Nanobody substitutions at the surface of RaiA

The target was RaiA, a ribosome-associated translation inhibitor from Vibrio. The binding site spanned several strands, an adjoining loop and one face of a helix.

Target sequence: MKVNITGKNIEITSAIREHIESKFKKLEKWQVDIIKCQTNFSEEPNKQKKFEAVITVPKGQLVASAIHEDLYTAVNEVEQKIERQLNKLRHKPEARRAEKPELEEELD

Starting nanobody: QVQLQESGGGTVQPGGSLKLSCSAAPERLSSFAAVGWFRQAPGQEREFVAGIVSLFSKTYYADSVKGRFTISRDNAMNAVYLQMNSVKAEDTAVYYCAAIRPEGFLYDPDEFDYWGQGTQVTVSS

Co-folded model of the target and the binder:
């Protein structure tokens, strides 16, 4: 699984990159086909950091965010939120059709 | 308590255009992880139409509306829009604005935390 990592006004160090990749690798255990993983850090008021993720799966997009003063904690919270959503998808009725959202890769 | 409010519904001819608006109070729409439009025709379940996420304002559409509808966000006006072009009879429904914070599955109405009351769109000749 490839994780795209960007930062708005935040340097993405090799340490935080490795942390994100390690945490998000755990998502593979849910046996849901993860097509694309896009993430971003940004600064918030009061020395808070925001970490956002959009995870593309065959059935759609999982969206999660967290704000915390510690970048590593924000990543952990988002990963846990995504795990909860993947768990829900795994237990949903099989009658659903697979649909691909599409289009815009990124907007500036 | 966050409240979402839709506007812009009405009657439109097939092939015509209509623009829906969604606003939020007291929160700003940009504070949500995602904002989306759902619709419900009589006797049908609510279905996803379009969504815009906070992450780079990425947009997503149901296959049935791709190329015809455009979702957009105007942070200065604190609004999210649904531009409906080339409308068809099957687009007749109540349209709902909905929002996710802090996480959810974009296409599943049960994953959205906040809902507007809906606005009727009727496509008739």
């Amino acid at each position: 699984m490839k994780v795209n990592i960007t930062g708005k006004n935040i340097e993405i160090t090799s340490a935080i990159r490795e942390h994100i990749e390690s945490k998000f690798k755990k998502l593979e255990k849910w046996q849901v086909d993860i097509i694309k993983c896009q993430t971003n850090f940004s600064e918030e008021p009061n020395k808070q950091k925001k970490f956002e993720a959009v995870i593309t799966v065959p059935k759609g997009q999982l969206v999660a965010s967290a704000i915390h003063e510690d970048l590593y904690t924000a990543v952990n919270e988002v990963e846990q939120k995504i795990e909860r959503q993947l768990n829900k998808l795994r237990h949903k009725p099989e009658a659903r059709r697979a649909e691909k959202p599409e289009l815009e890769e990124e907007l500036d | 308590q966050v409240q979402l409010q839709e506007s812009g519904g009405g009657t439109v001819q097939p092939g015509g255009s209509l623009k829906l608006s969604c606003s939020a109070a007291p929160e700003r729409l940009s504070s949500f992880a995602a904002v989306g439009w759902f619709r419900q025709a009589p006797g049908q379940e609510r279905e996803f139409v379009a969504g815009i996420v906070s992450l780079f304002s990425k947009t997503y559409y149901a296959d049935s509306v791709k190329g015809r509808f455009t979702i957009s966000r105007d942070n200065a006006m604190n609004a999210v829009y649904l531009q409906m072009n080339s409308v068809k009879a099957e687009d007749t429904a109540v349209y709902y604005c909905a929002a996710i914070r802090p996480e959810g599955f974009l296409y599943d109405p049960d994953e959205f935390d906040y809902w507007g009351q809906g606005t009727q769109v009727t496509v008739s000749s």

Numbering runs sequentially along each chain, not by an antibody scheme. Substituted residues belong to the binder, and the residues they touched belong to the target. All structures and binding effects here were calculated, and only experiments could confirm them.

The first trial was S54K/Y107L. In CDR2, Ser54 hydrogen-bonded to Glu52; in CDR3, Tyr107 lay against Lys59 and Gly60 and hydrogen-bonded to Gln61. The predicted effect was strongly negative. No reliable binding arrangement emerged, so the contacts could not show which substitution was responsible.

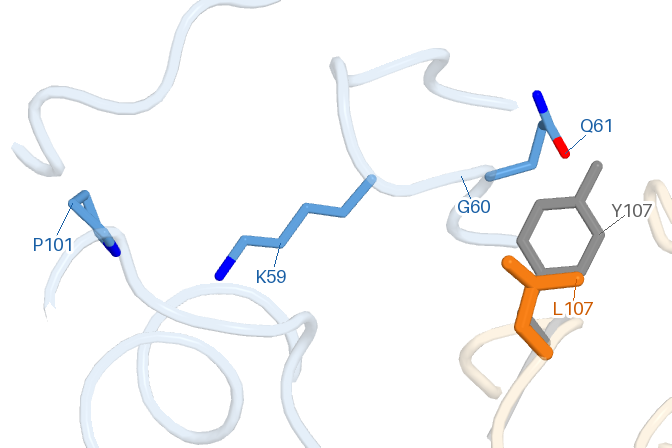
Y107L near the target's Lys59, Gly60 and Gln61, with the old side chain gray, the new one orange and target residues blue. In every panel, a dashed line is a polar contact in that particular model; the text counts only contacts that most of the models share.

Next came A33N/E111D. Ala33 in CDR1 grazed Val63 and Ser65, while Glu111 in CDR3 had a hydrogen bond to Gln85 and a salt bridge to Lys88. The pair was predicted to stabilize the complex and was carried forward. Asn33 hydrogen-bonded to Ser65, whereas the shorter Asp111 only brushed Gln85. The new bond may have helped, though the two changes were not separated.

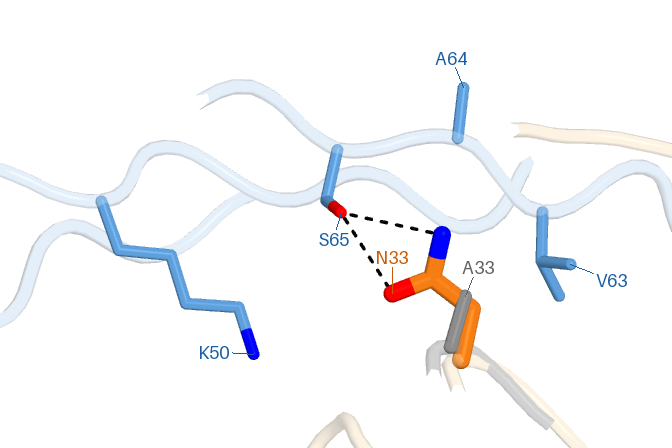
A33N beside the target's Val63, Ala64 and Ser65.

N33G then replaced the asparagine bonded to Ser65. Compared with the best design so far, the predicted effect was negative. Glycine hardly reached Val63, the binder shifted, and its Ile100 lost contact with that valine. Asparagine's amide probably helped seat the binder on this strand.

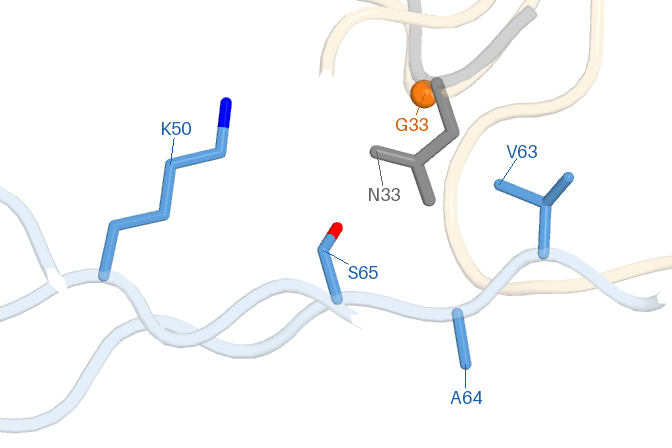
N33G with the target's Val63, Ala64 and Ser65.

In L55S/D108W, the CDR2 leucine had rested on Gln38, Asn40, Glu52 and Val54, and the CDR3 aspartate had paired with Lys92. This was predicted to destabilize the complex. Ser55 hydrogen-bonded to Glu52, the binder's Ser54 lost its own bond there, and Trp108 lay against Leu89, Lys92 and Ala95. These new contacts apparently could not replace leucine's broad coverage, the charge pair, or both.

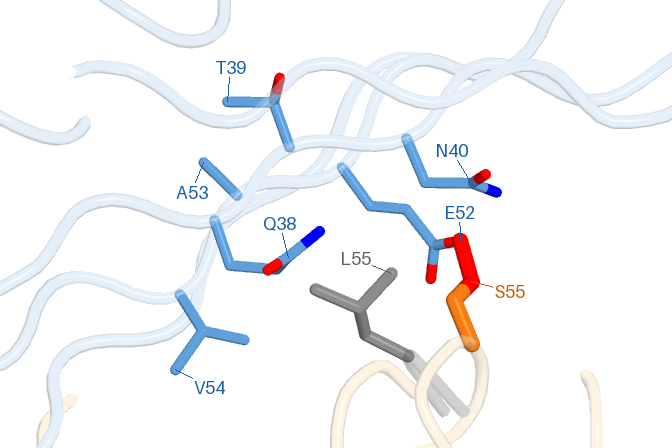
L55S among the target's Gln38, Asn40, Glu52 and Val54.

L106N altered a CDR3 residue that lay against Gln61 and shared a backbone hydrogen bond with it. Its predicted effect was negative. Asparagine kept that bond and added others to Gln61, but the binder moved and its Ser54 let go of Glu52. Extra hydrogen bonds need not pay, since polar groups must give up water to form them.

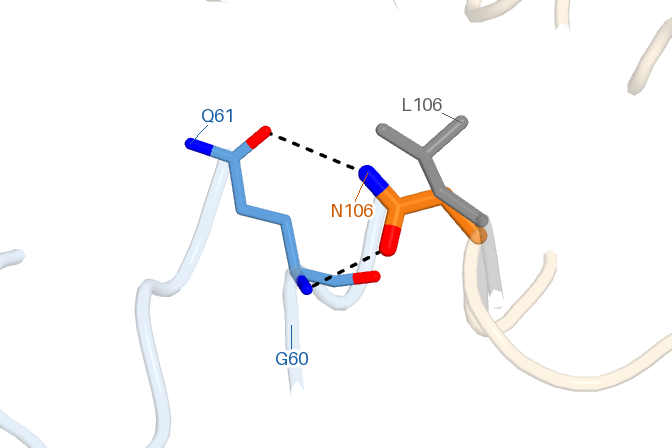
L106N next to the target's Gly60 and Gln61.

D108N removed the charge from the aspartate paired with Lys92. The predicted effect was essentially neutral, and the best design so far stood. Asn108 made no lasting target contact, suggesting that this salt bridge had contributed little.

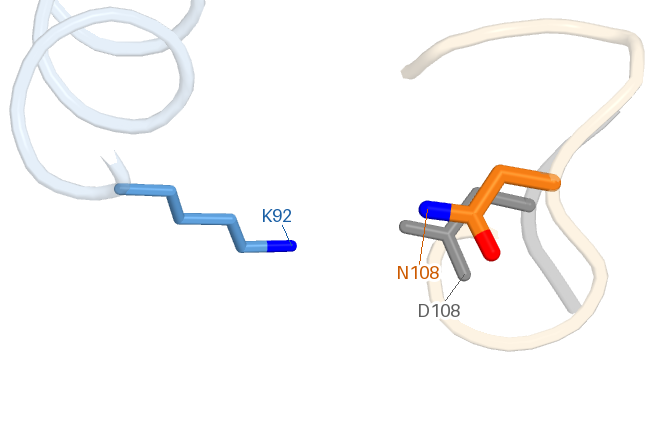
D108N and the target's Lys92.

With N33R/D111Q, the starting contacts were Asn33's hydrogen bond to Ser65 and Asp111's faint touch on Gln85. The variant was predicted to destabilize the complex severely. It could not be placed reliably; arginine's bulk, or a more positive binder facing a lysine-rich site, might have been responsible.

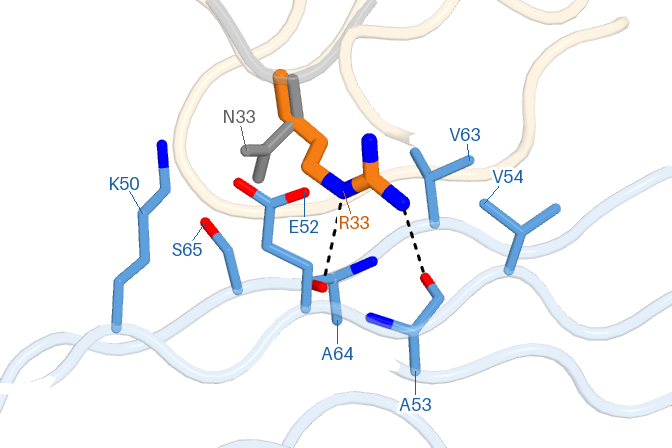
N33R near the target's Lys50, Glu52, Val63 and Ser65.

P102E/F105Y changed two CDR3 residues. Pro102 shared a backbone hydrogen bond with Ser65, and Phe105 sat against Leu62, Gln85 and Leu89. The predicted effect was positive, making this the best design so far. Glu102 kept the backbone bond and formed a salt bridge with Lys81. Tyr105 still covered both leucines and hydrogen-bonded to the backbone of Lys59. Either addition could have helped, even as the binder's Asn33 lost its bond to Ser65.

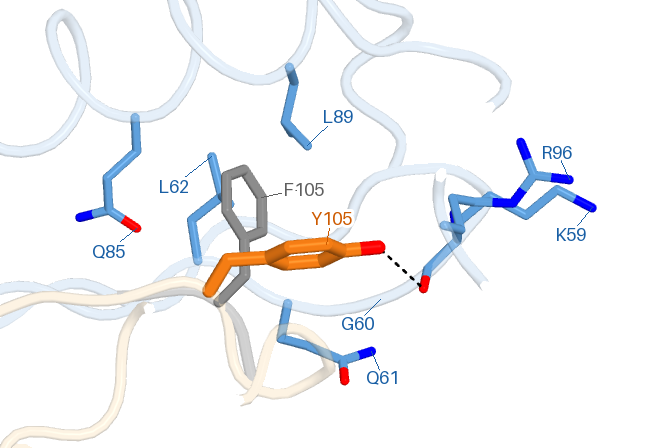
F105Y among the target's Lys59, Leu62, Gln85 and Leu89.

The neighboring CDR3 positions changed in E103W/G104L. Glu103 lay against Ala64 and Lys81 and paired with Arg84, while Gly104 bonded backbone to backbone with Val63. A large negative effect was predicted, with no dependable pose. Losing the charge pair or crowding the closely apposed backbones could each explain it.

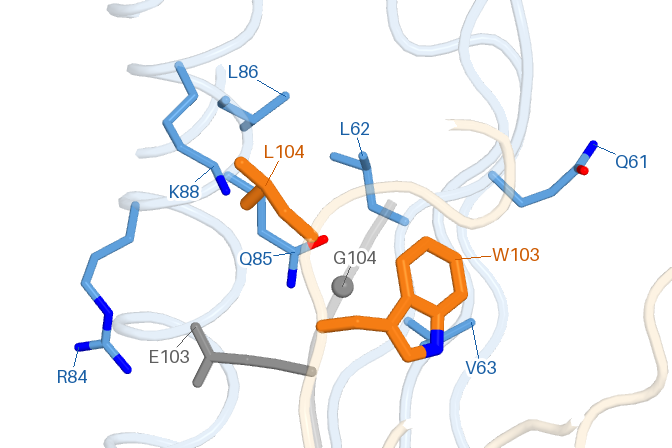
E103W/G104L laid onto the earlier design's pose, with the target's Leu62, Val63, Arg84 and Gln85.

E102M/L106H replaced the glutamate paired with Lys81 and the leucine resting on Gln61. The substitutions were predicted to destabilize the complex greatly. Both positions kept their backbone bonds, and histidine added one to Gln61's backbone, but the salt bridge vanished and CDR2's contacts rearranged. The lost charge may have mattered, as may a polar replacement for Leu106.

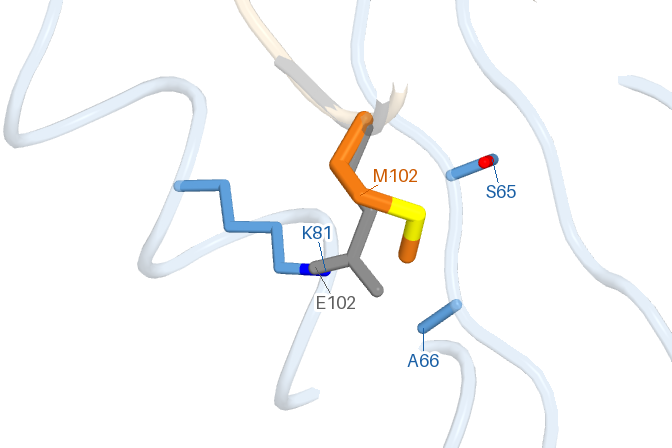
E102M beside the target's Ser65, Ala66 and Lys81.

L55P/G104D involved the leucine spread across Gln38, Asn40, Glu52 and Val54, and the glycine bonded to Val63. Here the predicted effect was strongly negative, and no credible complex was obtained. Proline may have distorted CDR2, or aspartate may have lacked room at position 104.

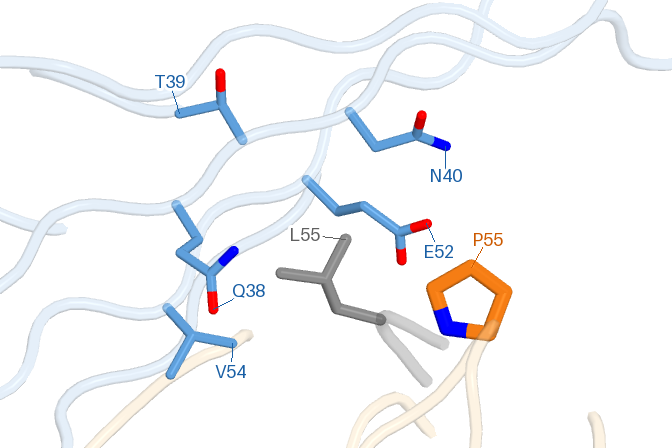
L55P laid onto the earlier design's pose, near the target's Gln38, Asn40, Glu52 and Val54.

Y107L was then tried alone, at a point when the tyrosine rested only on Gly60. It was predicted to stabilize the complex and was kept. Leucine settled against Lys59, perhaps fitting the target's loop better than an aromatic ring. This cast suspicion on S54K in the first trial, although the surrounding design had since changed.

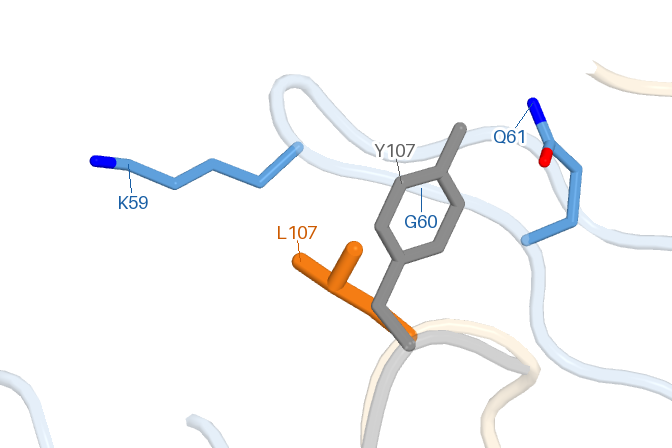
Y107L alongside the target's Lys59, Gly60 and Gln61.

G104V put a branched side chain on the residue whose backbone bonded to Val63. The predicted effect was severely negative, leaving no trustworthy pose. Leucine, aspartate and now valine in isolation had all fared this way, suggesting that the position needed glycine's small size or backbone freedom.

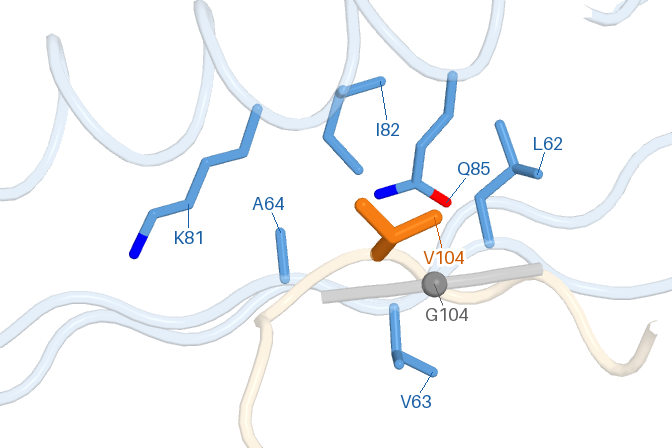
G104V laid onto the earlier design's pose, near the target's Leu62, Val63, Ala64 and Gln85.

K58P replaced a CDR2 lysine that leaned on Gln38. A positive effect was predicted, and this became the best design so far. Proline only skimmed Val54 and Gln61, so new contacts hardly explained the gain. It may have stiffened the loop or relieved repulsion, since the lysine had been close to the target's Lys36 in the starting design.

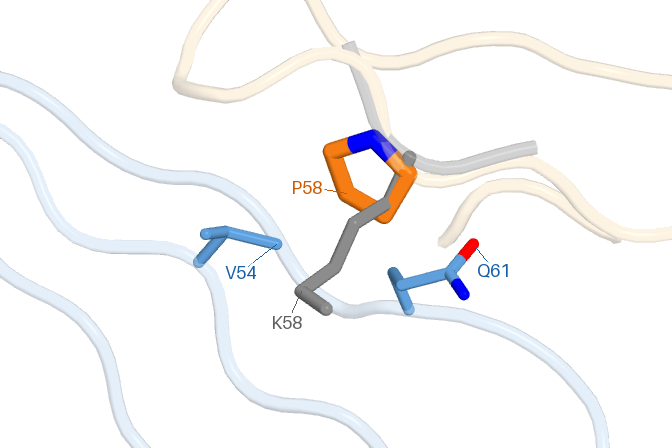
K58P, with the old binder laid onto the new pose, near the target's Val54 and Gln61.

Before Y105Q/D111S, Tyr105 covered Leu62 and Leu89 and bonded to Lys59's backbone, and Asp111 had by now formed a salt bridge with Lys88. The pair was predicted to destabilize the complex sharply. Glutamine still touched the leucines but lacked the hydrogen bond, and serine had no consistent partner. Losing the ring, the polar links or both probably accounted for the decline.

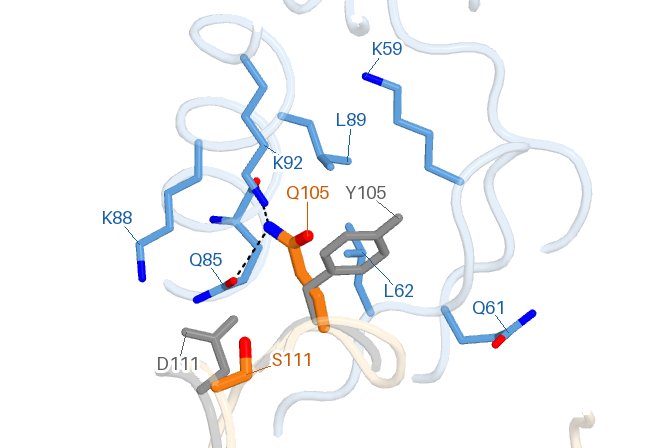
Y105Q/D111S with the target's Lys59, Leu62, Lys88 and Leu89.

Y60K/D108E changed a CDR2 tyrosine lying on Lys59 and Gly60, and the aspartate that now bridged both Lys88 and Lys92. The predicted effect was negative. Lys60 kept those loop contacts and reached the target's own Asp108, but Glu108 paired only with Lys92, and the binder's Tyr105 lost its bond to Lys59. Placing a positive charge beside the target's Lys59 may also have been costly.

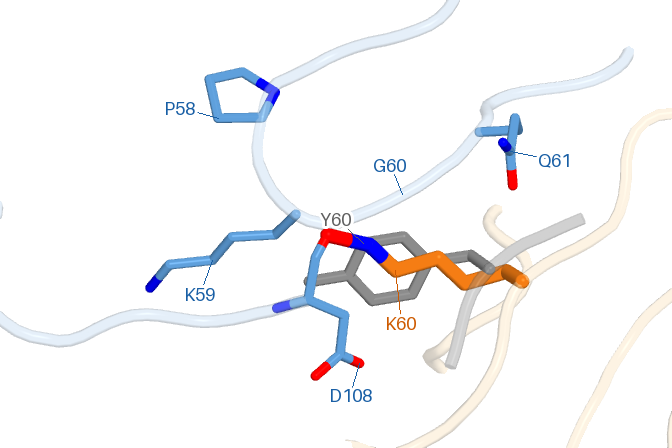
Y60K near the target's Lys59, Gly60 and Asp108.

V53L lengthened a CDR2 side chain nestled against Val54, Gln61 and Val63. It was predicted to destabilize the complex. Leucine kept the first two contacts but missed Val63, and the binder's Leu106 no longer rested on Gln61. Valine's compact shape seemed to fit better.

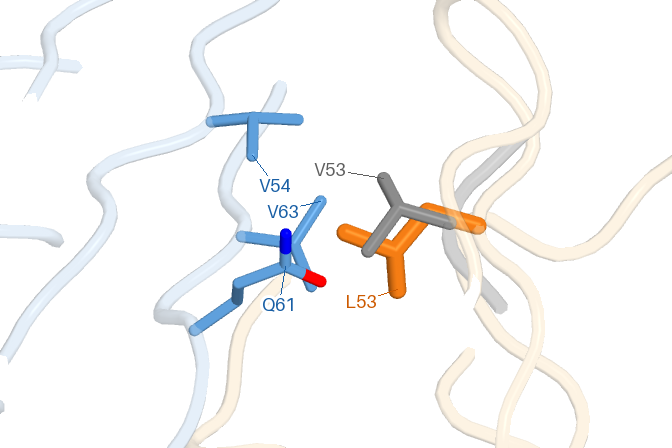
V53L among the target's Val54, Gln61 and Val63.

L107W enlarged the residue resting on Lys59. The predicted effect was large and negative. Tryptophan touched Lys59 and Gly60 and hydrogen-bonded to Gln61, but the binder's Asn33 and Val53 lost packing against the target's strands. Its bulk probably disturbed the fit elsewhere, consistent with leucine's advantage over tyrosine.

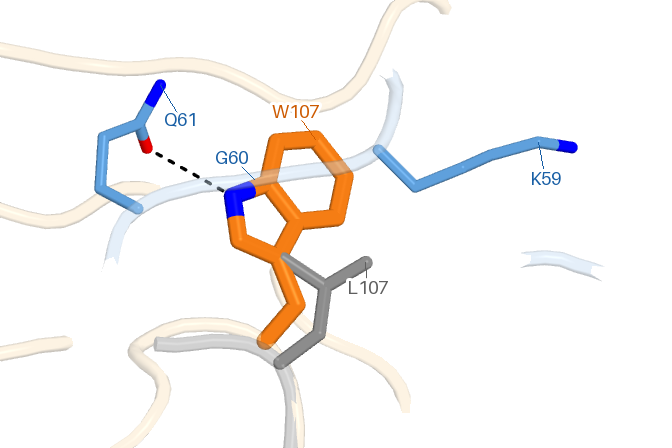
L107W beside the target's Lys59, Gly60 and Gln61.

The best design overall carried A33N/K58P/P102E/F105Y/Y107L/E111D. It was predicted to form a far more stable complex than the starting nanobody, with a confidently modelled interface.

Final sequence: QVQLQESGGGTVQPGGSLKLSCSAAPERLSSFNAVGWFRQAPGQEREFVAGIVSLFSPTYYADSVKGRFTISRDNAMNAVYLQMNSVKAEDTAVYYCAAIREEGYLLDPDDFDYWGQGTQVTVSS

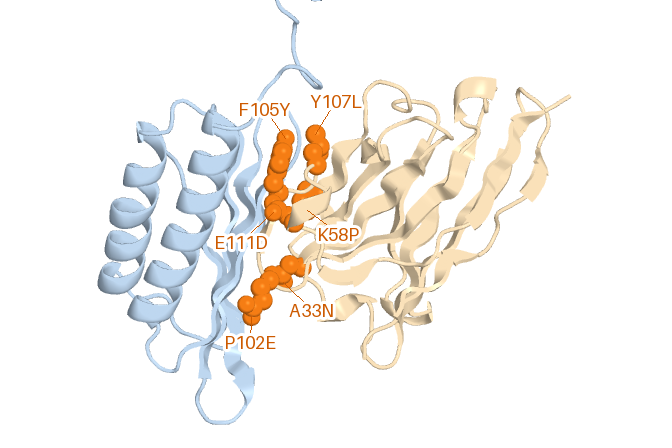
The final complex, with the target pale blue, the binder pale orange and side chains that differ from the start as orange spheres.

Taken together, the predictions favored a CDR3 whose backbone paired with the target's Gln61, Val63 and Ser65, with glycine at binder position 104. Around it they favored Tyr105 over the target's Leu62 and Leu89, and leucines at 106 and 107 against Gln61 and Lys59. Acidic side chains at 102, 103 and 111 faced the helix's Lys81, Arg84 and Lys88, though these were tested only in paired substitutions; the charge at 108 appeared dispensable when tested alone. Elsewhere, the preferred binder had Asn33 near the target's Ser65, compact Val53 and hydrophobic Leu55 on the strands, and proline at 58. The predictions argued against any side chain at 104, large aromatics at 107, added positive charge, and trading well-fitted hydrophobic residues for extra hydrogen bonds.